The binder covers a surface of the target made mostly of beta strands and their adjoining loops, where acidic side chains lie among aromatic and aliphatic ones. The target is a DUF4279 domain-containing protein from Burkholderiales, and the binder is an 84-residue minibinder. All structures and outcomes here are computed, and none has been tested by experiment.

Target sequence: MESNNPPNFITLDVEIVSDEDLTLLANYFEKSAFVLGNQQVGDLYYLSLEPGWSDEEKTPESCARFFVEAIATLPRELKELWDRAKSRTFDFGFESGNVQPYYRGEISQQTLVKVVAVGASVTITIYQLSSPEEGSA

Starting binder sequence: ESRIATFKGMFYDKDGNKKHIKVIVDLDNLDEYDYYLSSRFAGDFTASVEVTDDDVVVKLTDKNGNIYTLTFDVDTGSPTFEVQ

A model of the two together, with the target as the first chain:
């Protein structure tokens, strides 16, 4: 009854957690990316970023390349703010699909080296579709 | 000190566009939470979030009155999804 949804890549979220306000960094990135959130929860500040272009052109490689270049070219004060964060994460998001073929995407060695060079770790989030109330009606 | 939990889920809106949501909760202070809706579509919804010991319930209402509900189990992170 449900449509076929093969597993696929959704987007890259770049997530920063700091004990400092990240608003200056957020304002910088509004020019070239989407700022999904810039908020304090508990004692820490959370900034989440996503690429600002259309979904059909997003791959793990293209999203990572955009952000490693953007971070590597931050003005000095903003790069220092980035570098002082408690964590810096490239979170690659995938949809697990309901027809069970695998997804295969690649992040090149050259791009991975640059992710490490900007001080970021990699996480992988696999979203399960939230709603197969199958055959419901 | 504070235990911060993140819950992530996705849904399709009425137009078939994929959305994903992230909720960040201080588990030691349940009234300290925030949420993010993916991409440039965040302004398309009015949101409410309810956090209890057992569940995080996110309700997103579009301008036509459709209500998209994601409920996350606090212990497992497993979401369920409903459209009204």
């Amino acid at each position: 009854m449900e449509s076929n949804n093969p597993p696929n890549f959704i987007t890259l979220d770049v997530e920063i957690v700091s004990d400092e306000d990240l608003t200056l960094l957020a304002n910088y990135f509004e020019k070239s990316a989407f700022v999904l959130g810039n908020q304090q929860v508990g004692d820490l500040y959370y900034l989440s970023l996503e690429p600002g272009w259309s979904d059909e052109e997003k791959t793990p490689e293209s999203c990572a390349r955009f952000f490693v270049e953007a971070i590597a070219t931050l003005p000095r004060e903003l790069k220092e703010l980035w570098d002082r964060a408690k964590s810096r994460t490239f979170d690659f998001g995938f949809e697990s699909g309901n027809v069970q073929p695998y997804y295969r995407g690649e992040i090149s060695q050259q791009t991975l080296v640059k992710v490490v060079a900007v001080g970021a770790s990699v996480t992988i989030t696999i979203y399960q579709l939230s709603s197969p109330e199958e055959g419901s009606a | 000190e504070s235990r911060i939990a993140t819950f992530k889920g996705m849904f399709y809106d009425k137009d078939g566009n994929k959305k994903h949501i992230k909720v960040i909760v201080d588990l030691d202070n349940l009234d300290e939470y925030d949420y993010y809706l993916s991409s440039r579509f965040a302004g398309d919804f009015t949101a409410s979030v309810e956090v209890t010991d057992d569940d995080v319930v996110v309700k997103l209402t579009d301008k036509n009155g459709n209500i998209y509900t994601l409920t996350f189990d606090v212990d497992t992170g497993s979401p369920t999804f409903e459209v009204q």

At the start, the binder's Lys8 forms salt bridges with the target's Glu15 and Asp91, its Lys18 with Glu95, and its Lys22 with Glu15. Binder Ile24 rests against target Val41 and Tyr46. Each variant is compared with the parent sequence, the best design up to that point.

The substitution S39W is predicted to weaken binding. The binder's loop residue Ser39 only grazes target Leu36, and with tryptophan there the model cannot settle on a pose. The large ring may not fit, but no reliable contacts are available to show this.

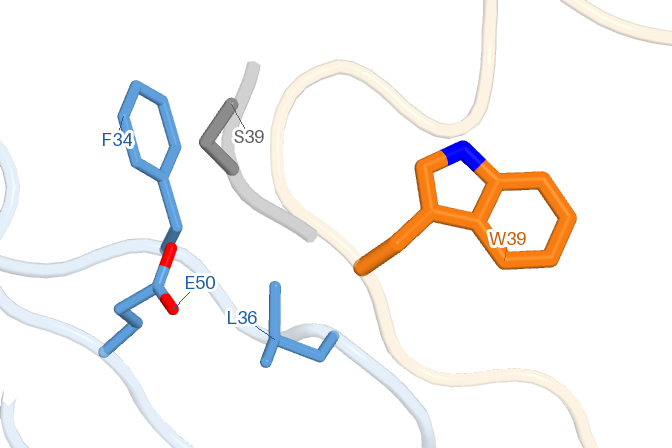
S39W is overlaid on the parent's pose near target Phe34, Leu36 and Glu50, with the old side chain gray, the new one orange and target residues blue. Here and below, any dashes link polar atoms that lie close in one sampled model; the text goes by what most predictions agree on, which may be fewer bonds.

With H20K, predicted affinity increases. His20, on the binder's second strand, hydrogen-bonds to target Glu50 and leans on Tyr127. Lysine keeps the tyrosine contact and forms a salt bridge with Asp13, so a long, positively charged side chain probably suits this acidic patch. The variant becomes the parent.

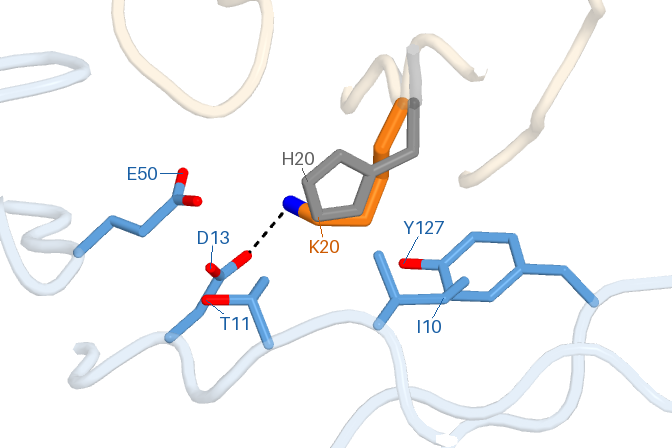
H20K is shown with target Ile10, Asp13, Glu50 and Tyr127.

M10L is predicted to bind better and is carried forward too. On the binder's first strand, methionine and leucine both touch target Ile10, Glu95 and Tyr127, so the contacts there do not explain the gain. The less flexible leucine may simply fill the space more snugly.

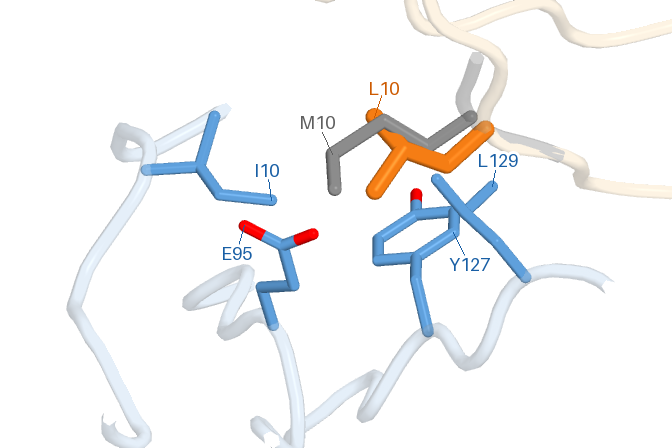
M10L is shown with target Ile10, Glu95, Tyr127 and Leu129.

Predicted binding is stronger with Y12K+Y36M, which becomes the new parent. On the first strand, Lys12 gives up the tyrosine's hydrogen bond to target Glu95 but stays against Leu129. On the third, Tyr36 touched target Leu36, Gly37 and Ser48, whereas Met36 lies along Gly37, Asn38, Gln39 and Tyr46. Binder Lys20 also gains a salt bridge to Glu50, and Leu10 a backbone hydrogen bond to Ser130. This variant alone cannot divide the credit between its substitutions.

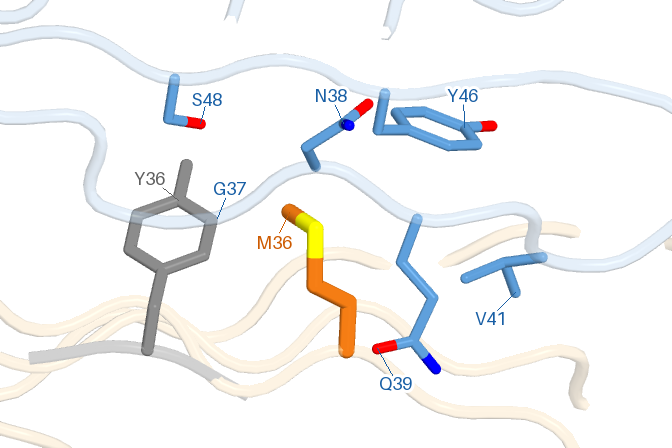
Y36M is shown near target Gly37, Asn38, Gln39 and Tyr46, with the old binder overlaid on the new pose.

E32D is less likely to bind, by the model. The binder's loop residue Glu32 has no consistent partner, while the shorter aspartate touches target Val41 and hydrogen-bonds to the backbone of Gly42. However, binder Met36 shifts away from Asn38 and Gln39, and Tyr35 loses its backbone hydrogen bond to Gln39. The new contacts may not repay those losses, and the parent stays.

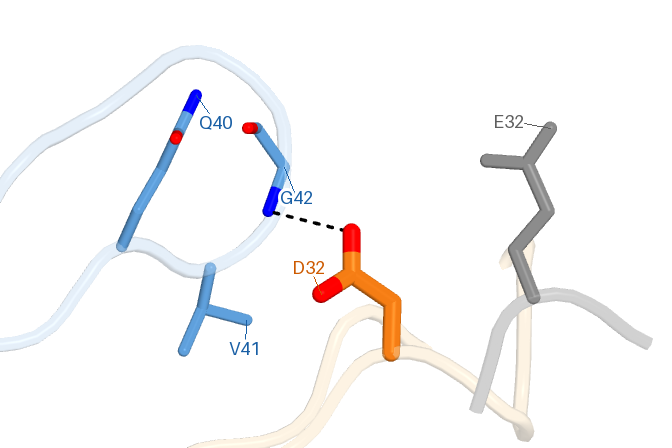
E32D is shown near target Gln40, Val41 and Gly42, with the old binder overlaid.

G9A is also predicted to bind worse. Gly9, on the first strand, just brushes target Tyr127, and alanine adds only a faint contact with Ser130. Binder Ile4 loses Val41 and Lys18 loses Leu129, which suggests that the added methyl group shifts how the binder sits.

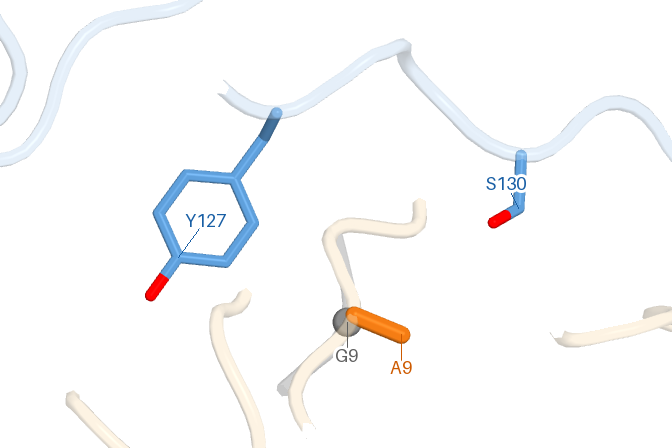
G9A is shown with target Tyr127 and Ser130.

E32D+D34M leaves predicted affinity about the same, so it is not adopted. Asp32 again reaches target Val41 and Gly42. On the third strand, Asp34 touched Val41 and hydrogen-bonded to the Gly42 backbone, while Met34 spreads over Gly37, Asn38, Gln39, Val41 and Tyr46. Since E32D alone is unfavorable, this broader packing may offset its cost.

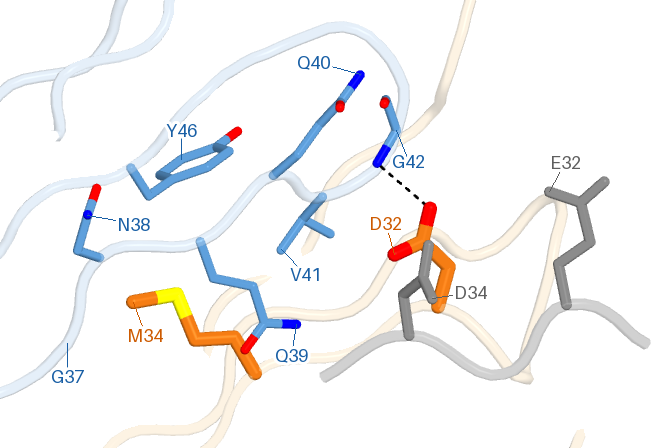
D34M and E32D are shown along target Gly37 to Gly42 and Tyr46, with the old binder overlaid.

F7Y makes no appreciable difference to predicted binding, and Phe7 stays. Neither ring at this first-strand position has a lasting contact with the target, so the extra hydroxyl presumably has little to offer the interface.

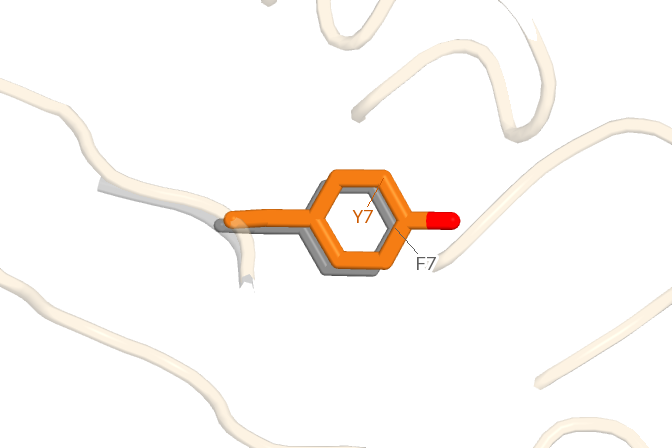
F7Y is shown with no target residue close enough to draw.

Predicted affinity decreases with E32D+F81L. Asp32 makes the same contacts as before. On the binder's seventh strand, Leu81 keeps the phenylalanine's contacts with target Ser130, Ser131 and Pro132 and adds a backbone hydrogen bond to Glu133. Binder Met36 meanwhile loses Gly37, Asn38 and Tyr46. E32D is already unfavorable by itself, so leucine cannot be singled out for blame.

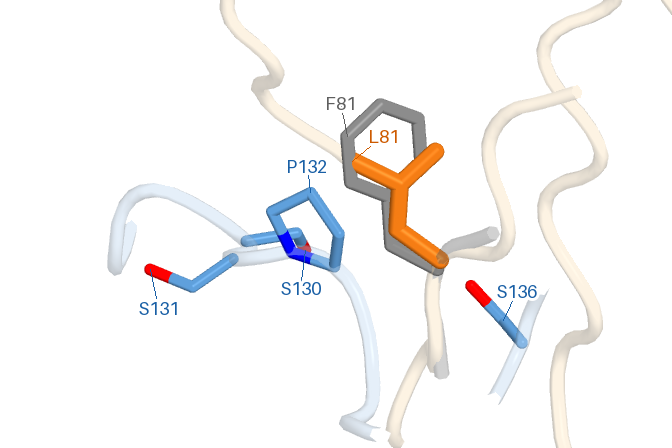
F81L is shown with target Ser130, Ser131 and Pro132.

D34M+R40E is predicted to bind about as well as the parent and is set aside. Met34 again covers the target around Gln39, Val41 and Tyr46. The binder's loop residue Arg40 rests on target Phe34 and pairs with Glu50, but lies near the like charge of Lys58. Glu40 exchanges those contacts for a salt bridge with Lys58, and the gains and losses appear to cancel.

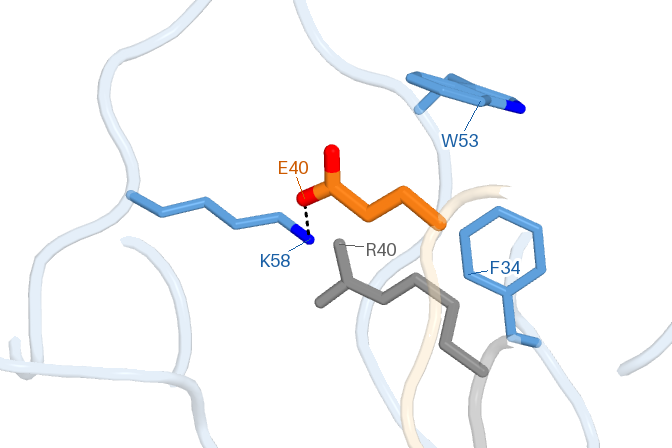
R40E is shown near target Phe34, Trp53 and Lys58, with the old binder overlaid.

The model makes G16A less likely to bind. Neither glycine nor alanine at this second-strand position holds a contact with the target, so there is no direct explanation. The binder may need a backbone conformation here that glycine adopts more easily.

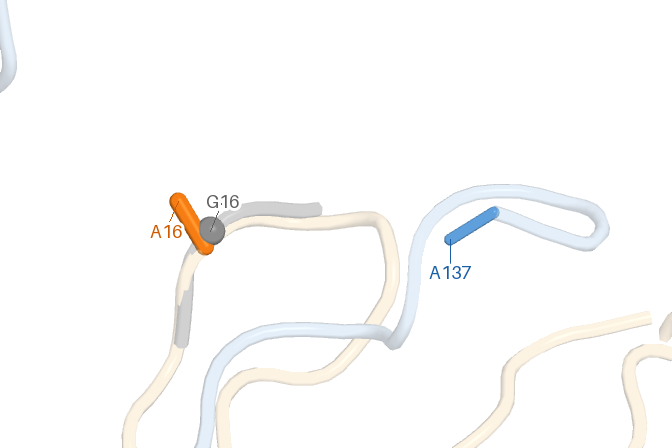
G16A is shown with target Ala137.

On its own, R40E is predicted to weaken binding. Glu40 touches target Phe34 and Ser54, giving up the arginine's salt bridge to Glu50 without forming one to Lys58. Pairing with Glu50 thus seems to matter more than escaping the nearby positive charge. The comparison also hints that D34M compensates in the double variant.

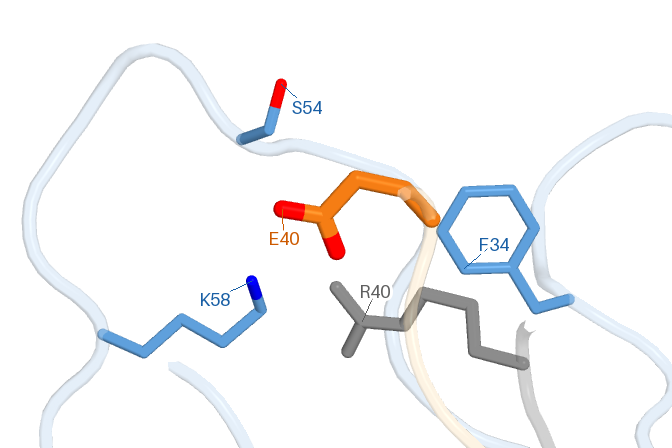
R40E is shown near target Phe34, Ser54 and Lys58, with the old binder overlaid.

Predicted binding is weaker with M36Y, which restores the original tyrosine. Methionine lies along target Gly37, Asn38, Gln39 and Tyr46, whereas the ring only skims Leu36, Gly37 and Ser48. The salt bridges from binder Lys8 to Glu15 and from Arg40 to Glu50 disappear as well. This variant isolates position 36 and supports keeping methionine, whose flexible chain probably follows the surface more closely.

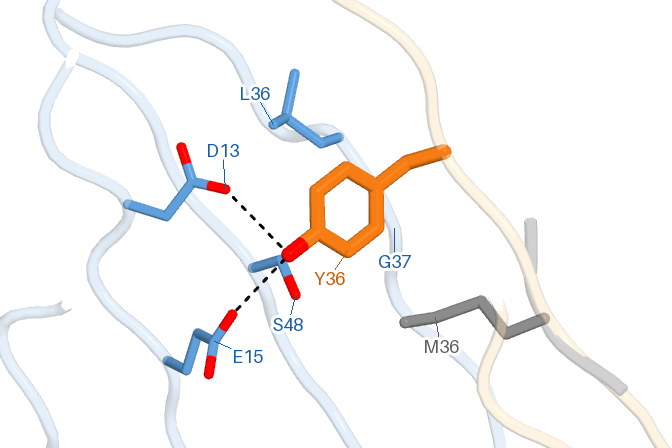
M36Y is shown near target Leu36, Gly37 and Ser48, with the old binder overlaid.

L10M+S38N is predicted to bind worse. Met10 retains the leucine's contacts with target Glu95, Tyr127, Leu129 and Ser130. On the third strand, binder Asn38 touches target Leu36 as serine did, and adds a hydrogen bond to Ser48. These contacts do not account for the decline. It agrees with the earlier preference for Leu10, though either substitution could be responsible.

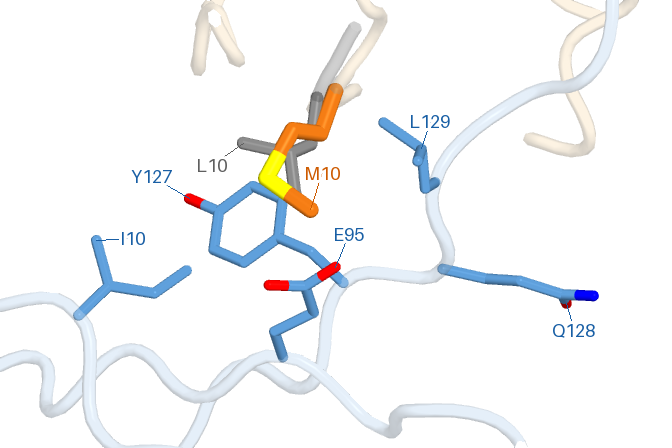
L10M is shown with target Ile10, Glu95, Tyr127 and Leu129.

With K12L, predicted affinity decreases sharply. Lys12 lies against target Leu129, while the shorter leucine makes only glancing contact with Leu129 and Ser130. The effects spread across the interface, as binder Met36 loses Asn38 and Tyr46. Lysine's reach or its charge may be what is missing.

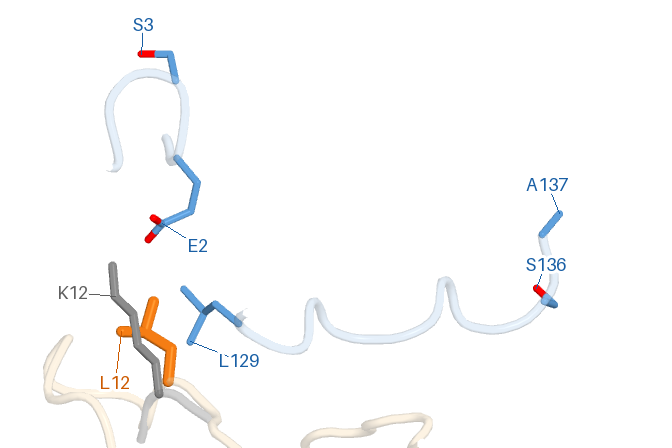
K12L is shown with target Glu2, Ser3, Leu129 and Ser136.

K12F is likewise predicted to bind far worse. Phenylalanine does keep the contact with target Leu129, but binder Leu10 loses both that residue and its backbone hydrogen bond to Ser130. Touching Leu129 is therefore unlikely to be enough. A flexible, positively charged side chain may suit position 12 better than either hydrophobic replacement, although Lys12 makes no salt bridge in the model.

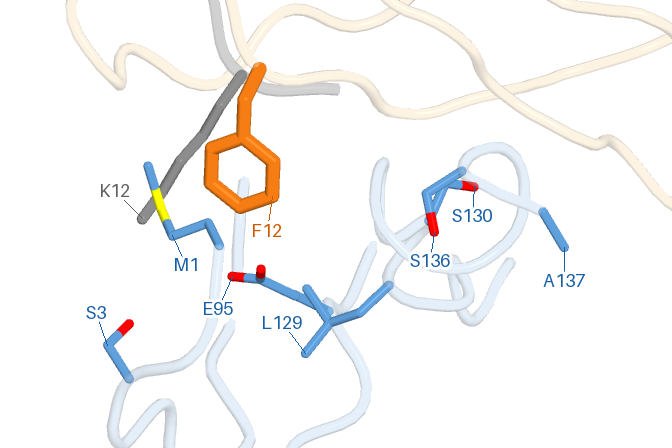
K12F is shown with target Glu95, Leu129 and Ser130.

The best design overall carries M10L+Y12K+H20K+Y36M. It is predicted to bind far better than the starting design, and its modelled interface is confident.

Final binder sequence: ESRIATFKGLFKDKDGNKKKIKVIVDLDNLDEYDYMLSSRFAGDFTASVEVTDDDVVVKLTDKNGNIYTLTFDVDTGSPTFEVQ

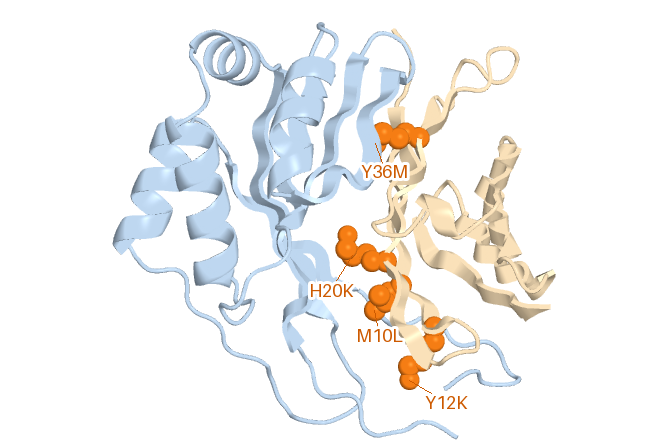
The final complex is shown with the target pale blue, the binder pale orange and the side chains that differ from the start as orange spheres.

Against this target, the predictions favor positive charges facing the acidic residues. Binder Lys20 pairs with target Asp13 and Glu50, and Arg40 with Glu50. Lys8, Lys18 and Lys22, which are never varied, engage Glu15, Asp91 and Glu95. Around target Tyr127 and Leu129, the model prefers leucine at binder position 10 and lysine at 12. Along target Gly37 to Gln39 and Tyr46, it prefers a flexible methionine at 36, with binder Ile4 and Ile24 covering nearby Val41 and Phe81 resting on the Ser130 to Pro132 loop. Methionine at 34 may help, but is never tried alone.

The predictions argue most strongly against leucine or phenylalanine at binder position 12. They also disfavor tryptophan at 39, tyrosine at 36, alanine in place of Gly9 or Gly16, and either E32D or R40E alone. An added contact can come with losses elsewhere, so each substitution is best judged across the whole interface.